A nanobody against a biotin/lipoyl-binding carrier protein

The surface this nanobody covers is a patch of short strands and connecting loops on a biotin/lipoyl-binding carrier protein from Acetobacteraceae, where greasy side chains sit among charged and polar ones. The target sequence may represent just one domain of the protein. Every structure and outcome here is a computer prediction of binding, and none comes from an experiment.

Target: MAEIRVKAEIAGSVWKILVQPGEAVAAEDSLMLLESMKMEIPVVAPRAGTVLEWRVAEGEAVAEGDVVVVLRA

Starting nanobody: QVQLQESGGGLVQAGGSLRLSCAASGRGFVIIAMGWFRQAPGKEREFVAAINMYITKIKYVDSVKGRFTISRDNSKNTVYLEMNSLKPEDTAVYYCGALLDPTLDYEDENGYDYWGQGTQVTVSS

The predicted pose of the binder on its target:
């Protein structure tokens, strides 16, 4: 089973985590909302999978390239 | 806070169809799911259907499966309930609720923090 490390594509803060570990998601489903420069930017699943674990918490600052969540495909 | 406005209720003959809408407005909150509940006179509010606003997840109560379809339009922050093959037992006030906590059960009315005023659906025989 493949693990997918989903990364932040821009620096910002974690505004809202939308799914919990164990949740099944489809490709392009929004997993969290990132706030950057007063914009809400969704971080999406690159393909279908199950949420394994979050690597960040709401309110946390993240840098571009940080792993935010791990999925199992 | 979150404001919810239902519309689309009315009187219809058995076998007919209605489409309910629920528009959400407000700021500073993320709505995880929106649900439809209904309450007939003298009965408790019961779950009908819910849809997640961000992922592909929909739930229905068994008695409406195959007859009702829930959908969403995120550009309008609105959900719809298409009600087909209506029966007299579907007669109720239909309420839209907003669920803000992704850990809570969609079928449990106590997980919903905000409610609309309700829209009456009456199905005559």

Residues are numbered sequentially along each chain, without an antibody numbering scheme. The target offers nonpolar surface at W15, L18, V19 and L33, a positive charge at K16, and negative charges at E23 and D29. All three binding loops of the starting nanobody reach this patch: CDR1 through V30 and I32, CDR2 through Y54, I55, T56 and K57, and CDR3 through L100, P102 and T103. Each design makes one or two changes to the baseline, meaning the best nanobody so far, and is compared with it. Changes are always in the nanobody.

We begin with V30F/L100G. In CDR1, V30 rests against the target's W15, K16 and L33, while L100 in CDR3 makes a backbone hydrogen bond to the target's K16. The design is inferior by the score, and the starting sequence remains the baseline. No reliable binding pose emerges. Phenylalanine may be too bulky for the valine's place, or glycine may loosen CDR3, but the two effects cannot be separated.

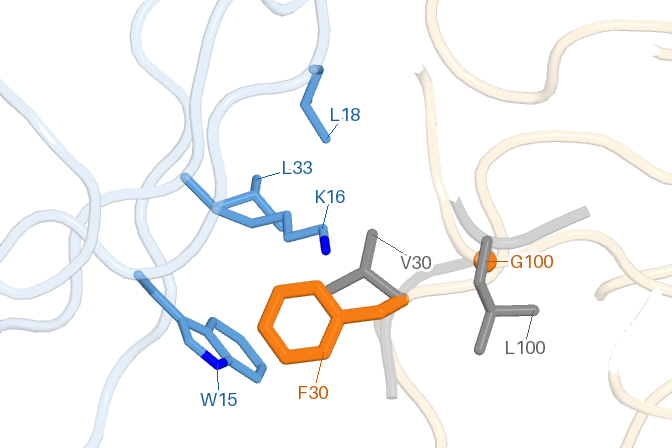
V30F/L100G near the target's W15, K16, L18 and L33, with old side chains in gray, new ones in orange and target residues in blue. Only one of the repeated predictions is pictured each time, with dashes for its possible hydrogen bonds; the text goes by what most predictions agree on, which may be fewer bonds.

N110S changes a CDR3 asparagine that has no lasting contact with the target. By the score the two versions are about even, so the change is not kept. Serine makes no consistent contact either, and one small polar residue seems to serve as well as another here.

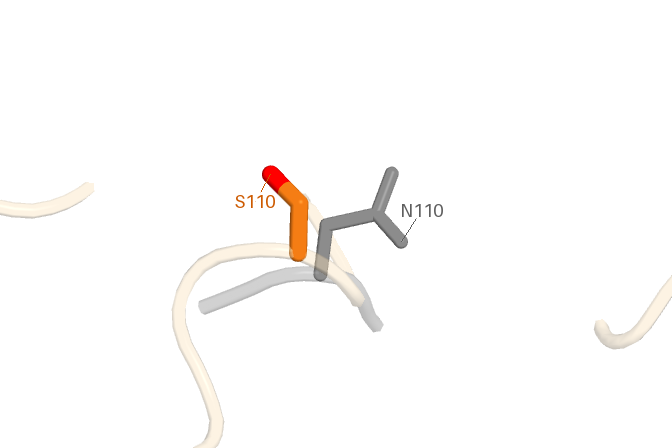
N110S, with no target residue near enough to be shown.

Y54P/L100E involves both CDR2 and CDR3. Y54 lies against the target's L18, S30 and L33, and its backbone hydrogen bonds to the backbone of S30. L100 supplies the backbone bond to K16. This pair is far inferior by the score and is dropped. The nanobody cannot be placed on the target with confidence. Proline removes the aromatic ring and constrains the backbone, and glutamate puts a charge where a greasy residue was, so either could be responsible.

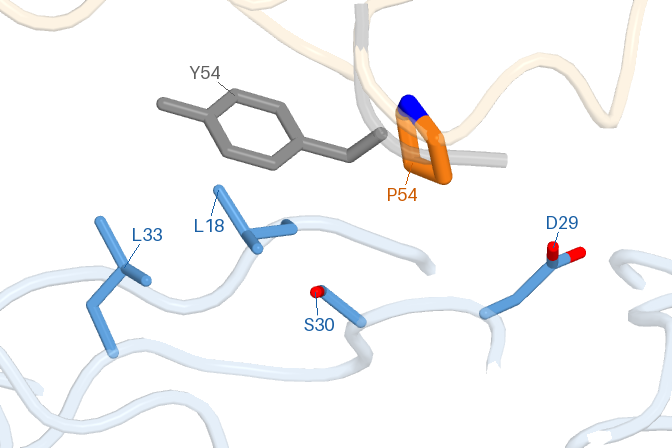
Y54P overlaid on the baseline's pose, beside the target's L18, D29, S30 and L33.

L99I/N110S combines two CDR3 positions, neither of which touches the target consistently. The result is superior by the score and becomes the baseline, with both changes carried forward. The new residues also stay clear of the target, so contacts do not explain the gain. Since N110S alone made little difference, L99I is the likelier source, by itself or together with the serine. Its branched side chain may help set the shape of the loop.

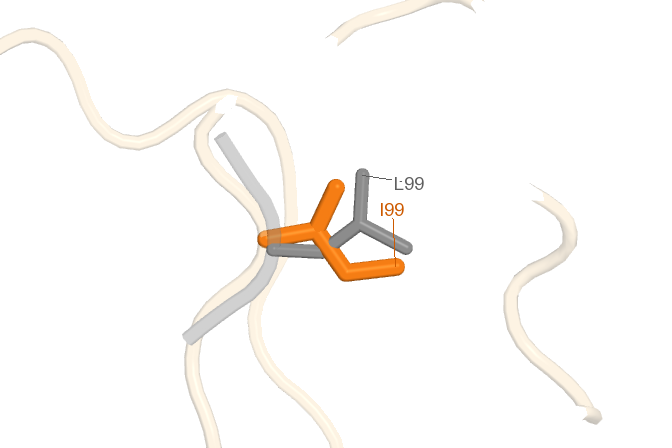
L99I, which has no target residue within drawing distance.

Y54I puts a branched aliphatic residue in place of the tyrosine that covers the target's L18, S30 and L33. By the score it is inferior by a wide margin, and tyrosine stays. The prediction finds no dependable pose. With only one change made, the loss belongs to this position, and it suggests that a greasy side chain is not enough: the broad, flat ring may fit this surface in a way isoleucine cannot.

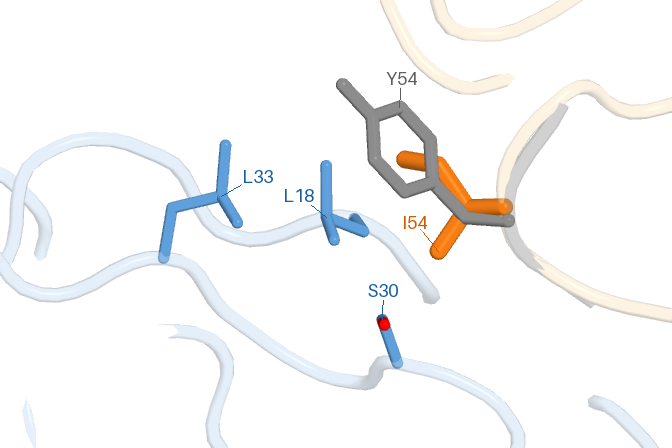
Y54I placed on the baseline's pose, with the target's L18, S30 and L33.

Y54R/T56H alters the same tyrosine along with its CDR2 neighbor T56, which hydrogen bonds to the target's D29 through both its backbone and its side chain. The design proves far inferior by the score and is set aside. How it would sit on the target is uncertain. Losing the tyrosine could account for this, given Y54I, so we learn little about histidine at position 56.

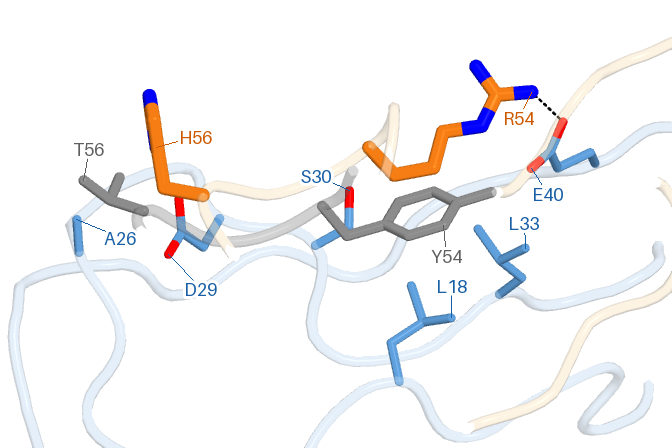
Y54R/T56H among the target's L18, A26, D29, S30, L33 and E40.

T56I replaces that threonine, with its two hydrogen bonds to the target's D29, by a residue that has similar branching and no hydroxyl. This design is far superior by the score and takes over as the baseline. I56 keeps the backbone bond to D29 and gives up the side-chain one. Other contacts shift as well: the nanobody's I32 now touches the target's K16, D101 forms a salt bridge with K16, and P102 reaches V19, while T103 loses its packing against Q20. The gain may therefore come from a small resettling of the whole interface. A hydrogen bond is not automatically worth keeping, since its partners must give up water to form it.

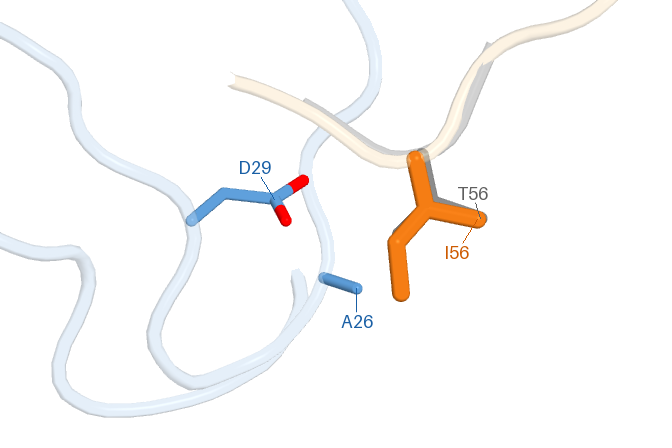
T56I next to the target's A26 and D29.

D101E lengthens the CDR3 acid that now pairs with the target's K16 by one carbon. It comes out superior by the score, and the baseline adopts it. E101 keeps the salt bridge, although it also lies near the target's E58, another negative charge. The extra reach plausibly lets it meet the lysine at a better angle or with less strain, enough to outweigh any repulsion.

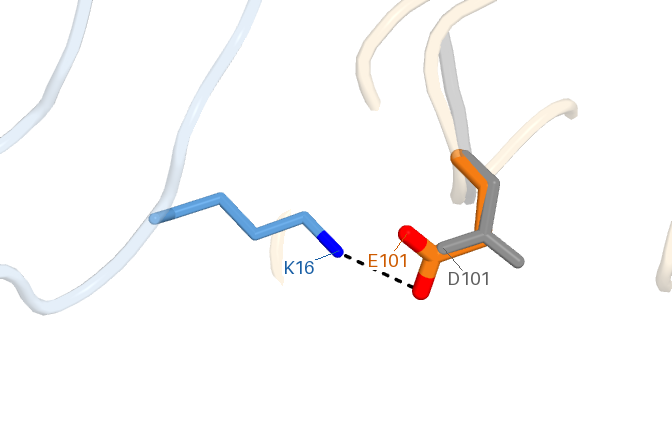
D101E and the target's K16.

I55A shortens a CDR2 isoleucine that nestles against the target's V19, E23 and D29. The score rates it far inferior, and it goes no further. No convincing pose is found. A lone methyl group probably leaves empty much of the space that isoleucine fills.

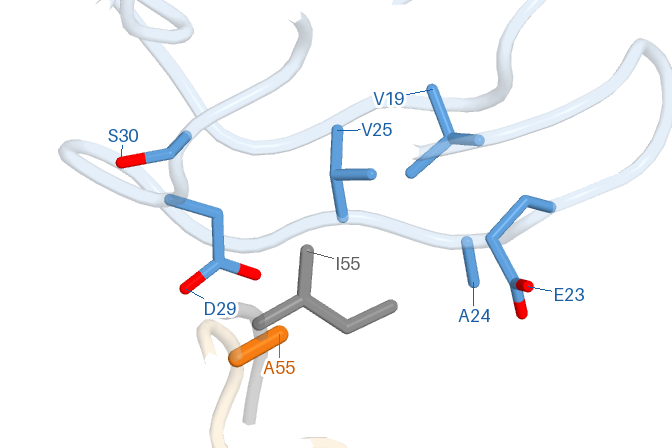
I55A superimposed on the baseline's pose, with the target's V19, E23, A24, V25, D29 and S30.

I55V removes just one carbon from the same side chain, which spans the target's V19, E23 and D29. It too is far inferior by the score, so isoleucine remains. Valine still touches D29 but no longer packs against V19 or E23, and over in CDR3, L104 loses a contact that it makes with the target's G22 in the baseline. The site appears to need the full reach of isoleucine.

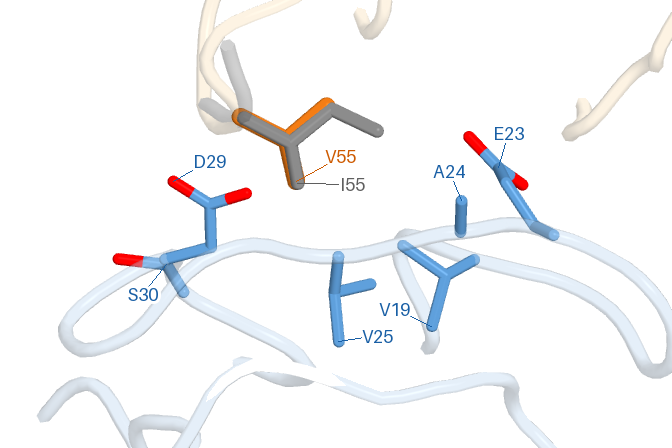
I55V facing the target's V19, E23, A24, V25, D29 and S30.

I55R brings a long, positive side chain to this position between the target's V19 and the acids E23 and D29. The design is heavily inferior by the score and is discarded. Arginine does make contacts: it packs against V19 and D29, forms a salt bridge with E23 and hydrogen bonds to the backbone of A24. However, the nanobody loses the backbone bonds from Y54 to S30 and from I56 to D29, along with the contact between L104 and G22. Making room for arginine seems to push CDR2 out of position. Together, the three substitutions point to a site that is particular about size and shape.

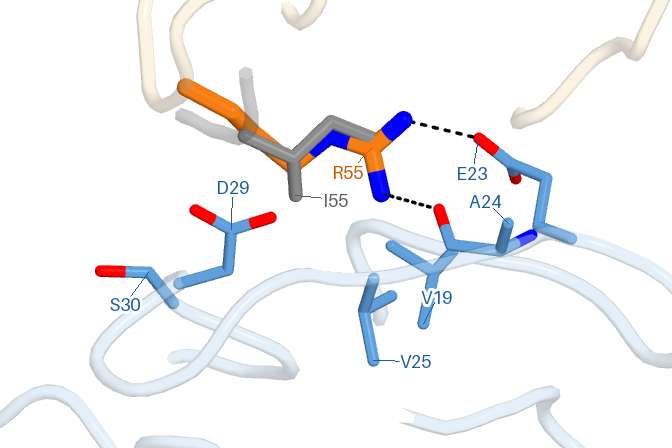
I55R with the target's V19, E23, A24, V25, D29 and S30 around it.

T103I changes a CDR3 threonine that by now only grazes the target's Q20 and E23. It is roughly level with the baseline by the score and is not retained. Isoleucine brushes the same two residues just as lightly, and L104 again slips off G22. Position 103 seems too peripheral for added nonpolar surface to help, and the G22 contact can evidently be lost without much cost.

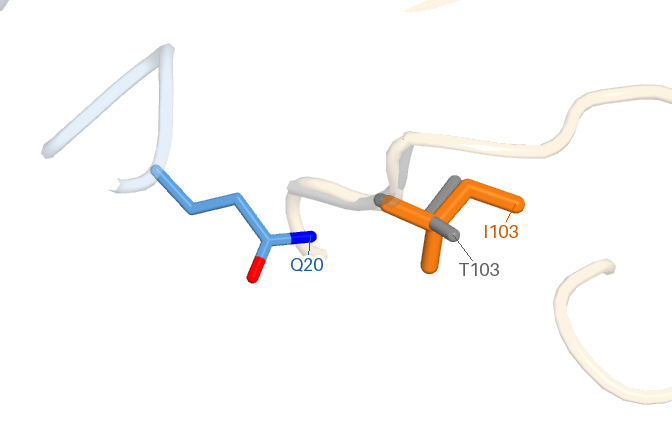
T103I close to the target's Q20.

K57N swaps the CDR2 lysine that forms a salt bridge with the target's E23 for a shorter, neutral residue. By the score this is inferior, and lysine keeps its place. Asparagine finds no regular partner on the target, and the contact between L104 and G22 also disappears. The missing charge pair is the most likely cause.

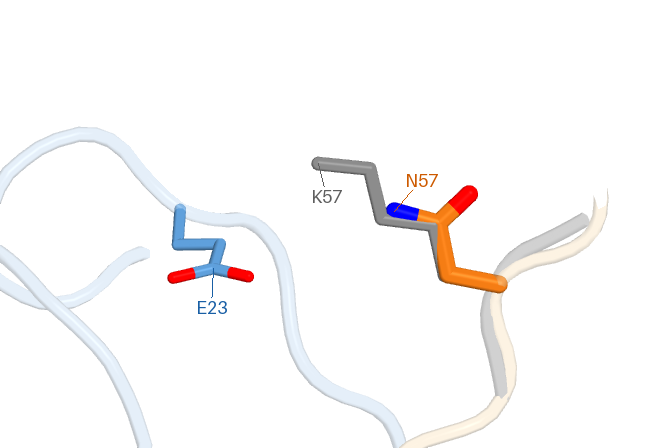
K57N opposite the target's E23.

K57A cuts the same partner of the target's E23 back to a methyl group. This version is far inferior by the score and is also left behind. Like asparagine, alanine has no lasting contact with the target, and L104 leaves G22. Both results support a role for the salt bridge. The contacts do not show why alanine costs more.

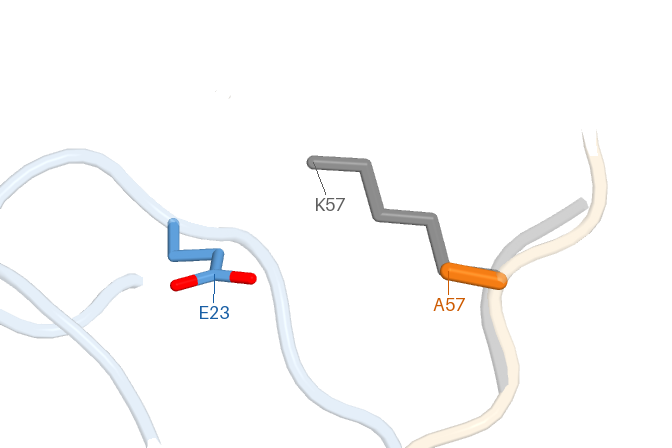
K57A and the target's E23.

L104N puts a polar residue of similar size in place of the CDR3 leucine that lies across the target's Q20, G22 and E23. The outcome is inferior by the score, so the baseline holds. Asparagine only skims Q20 and E23. Leucine probably benefits from covering the backbone and the carbon portions of these polar residues, whereas an amide with no hydrogen bond partner is better off in water.

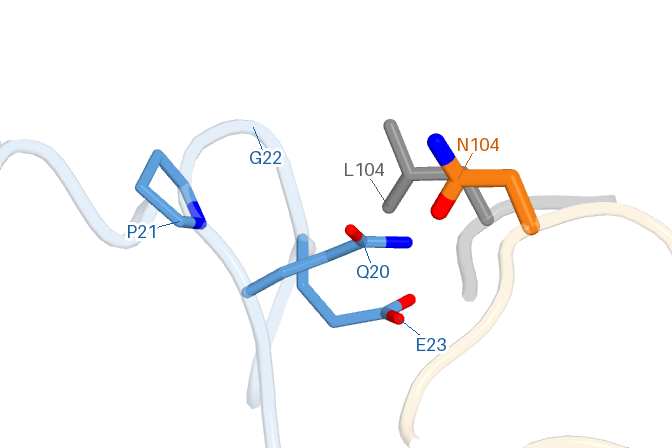
L104N alongside the target's Q20, P21, G22 and E23.

I56K introduces a positive charge at the position whose backbone bonds to the target's D29. The score barely distinguishes it from the baseline, and isoleucine is kept. K56 makes the same backbone bond and forms no salt bridge with the nearby acid. Because two such different side chains do equally well, the earlier gain from T56I is unlikely to reflect a specific greasy contact. It may owe more to removing threonine and the geometry its hydroxyl imposed.

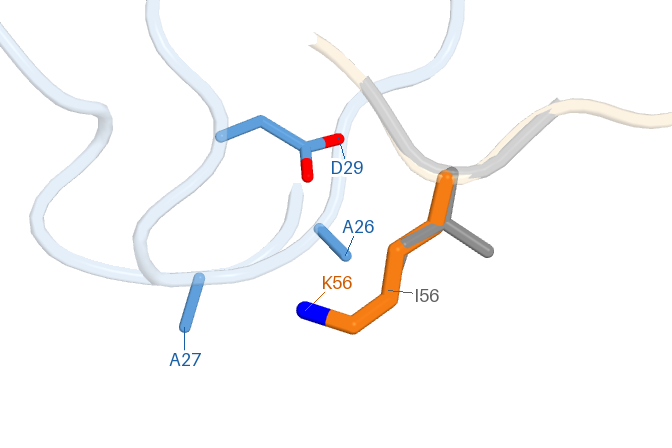
I56K near the target's A26, A27 and D29.

E101S removes the acid that pairs with the target's K16 and sits near its E58. It is far inferior by the score, and glutamate stays. Serine, short and uncharged, has no steady hold on the target. Any relief from repulsion by E58 is apparently small beside the loss of the salt bridge.

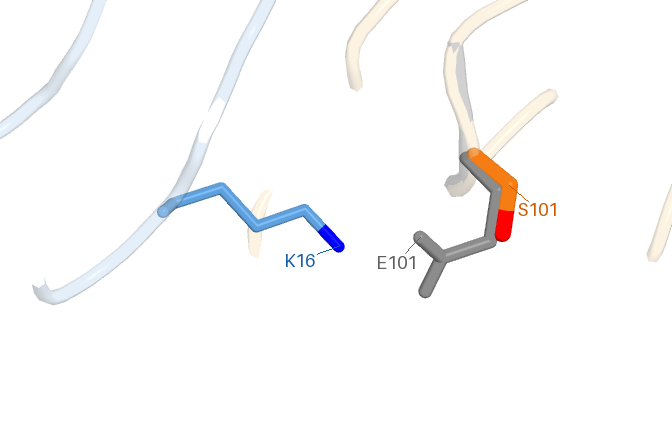
E101S across from the target's K16.

Y54L tries another aliphatic shape in place of the ring that covers the target's L18, S30 and L33. By the score it is greatly inferior, and the baseline is unchanged. The pose once more cannot be predicted with confidence. Leucine branches farther from the backbone than isoleucine yet shows the same problem, which suggests that what is missing is the tyrosine's size and flat shape.

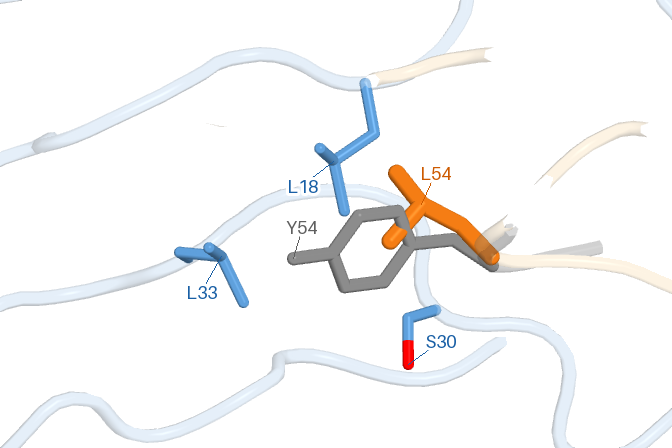
Y54L laid over the baseline's pose, beside the target's L18, S30 and L33.

The best design overall carries T56I/L99I/D101E/N110S. It is far superior to the starting nanobody by the score, and its interface is predicted with confidence.

Final nanobody: QVQLQESGGGLVQAGGSLRLSCAASGRGFVIIAMGWFRQAPGKEREFVAAINMYIIKIKYVDSVKGRFTISRDNSKNTVYLEMNSLKPEDTAVYYCGAILEPTLDYEDESGYDYWGQGTQVTVSS

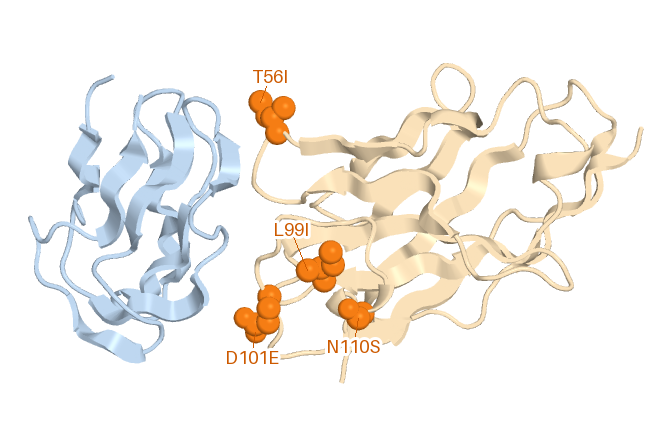
The whole final complex, with the target in pale blue, the nanobody in pale orange and the side chains that differ from the start as orange spheres.

For this target, the predictions favor a closely fitted CDR2, with tyrosine at nanobody position 54 over the target's L18, S30 and L33, isoleucine at 55 against V19, E23 and D29, and intact backbone hydrogen bonds to S30 and D29. Position 56 does better with isoleucine or lysine than with threonine. They also favor two salt bridges, from a lysine at 57 to the target's E23 and from an acid at 101, preferably glutamate, to its K16. A leucine at 104 adds packing across the target's Q20, G22 and E23. The nanobody's V30, I32, L100 and P102 complete the interface, though none was changed on its own, and isoleucine at 99 may help indirectly.

The predictions argue against aliphatic substitutes for Y54, against shrinking I55 or replacing it with arginine, against neutralizing either salt bridge, and against asparagine at 104. Positions 103 and 110 tolerate the changes tried, with little expected effect on binding.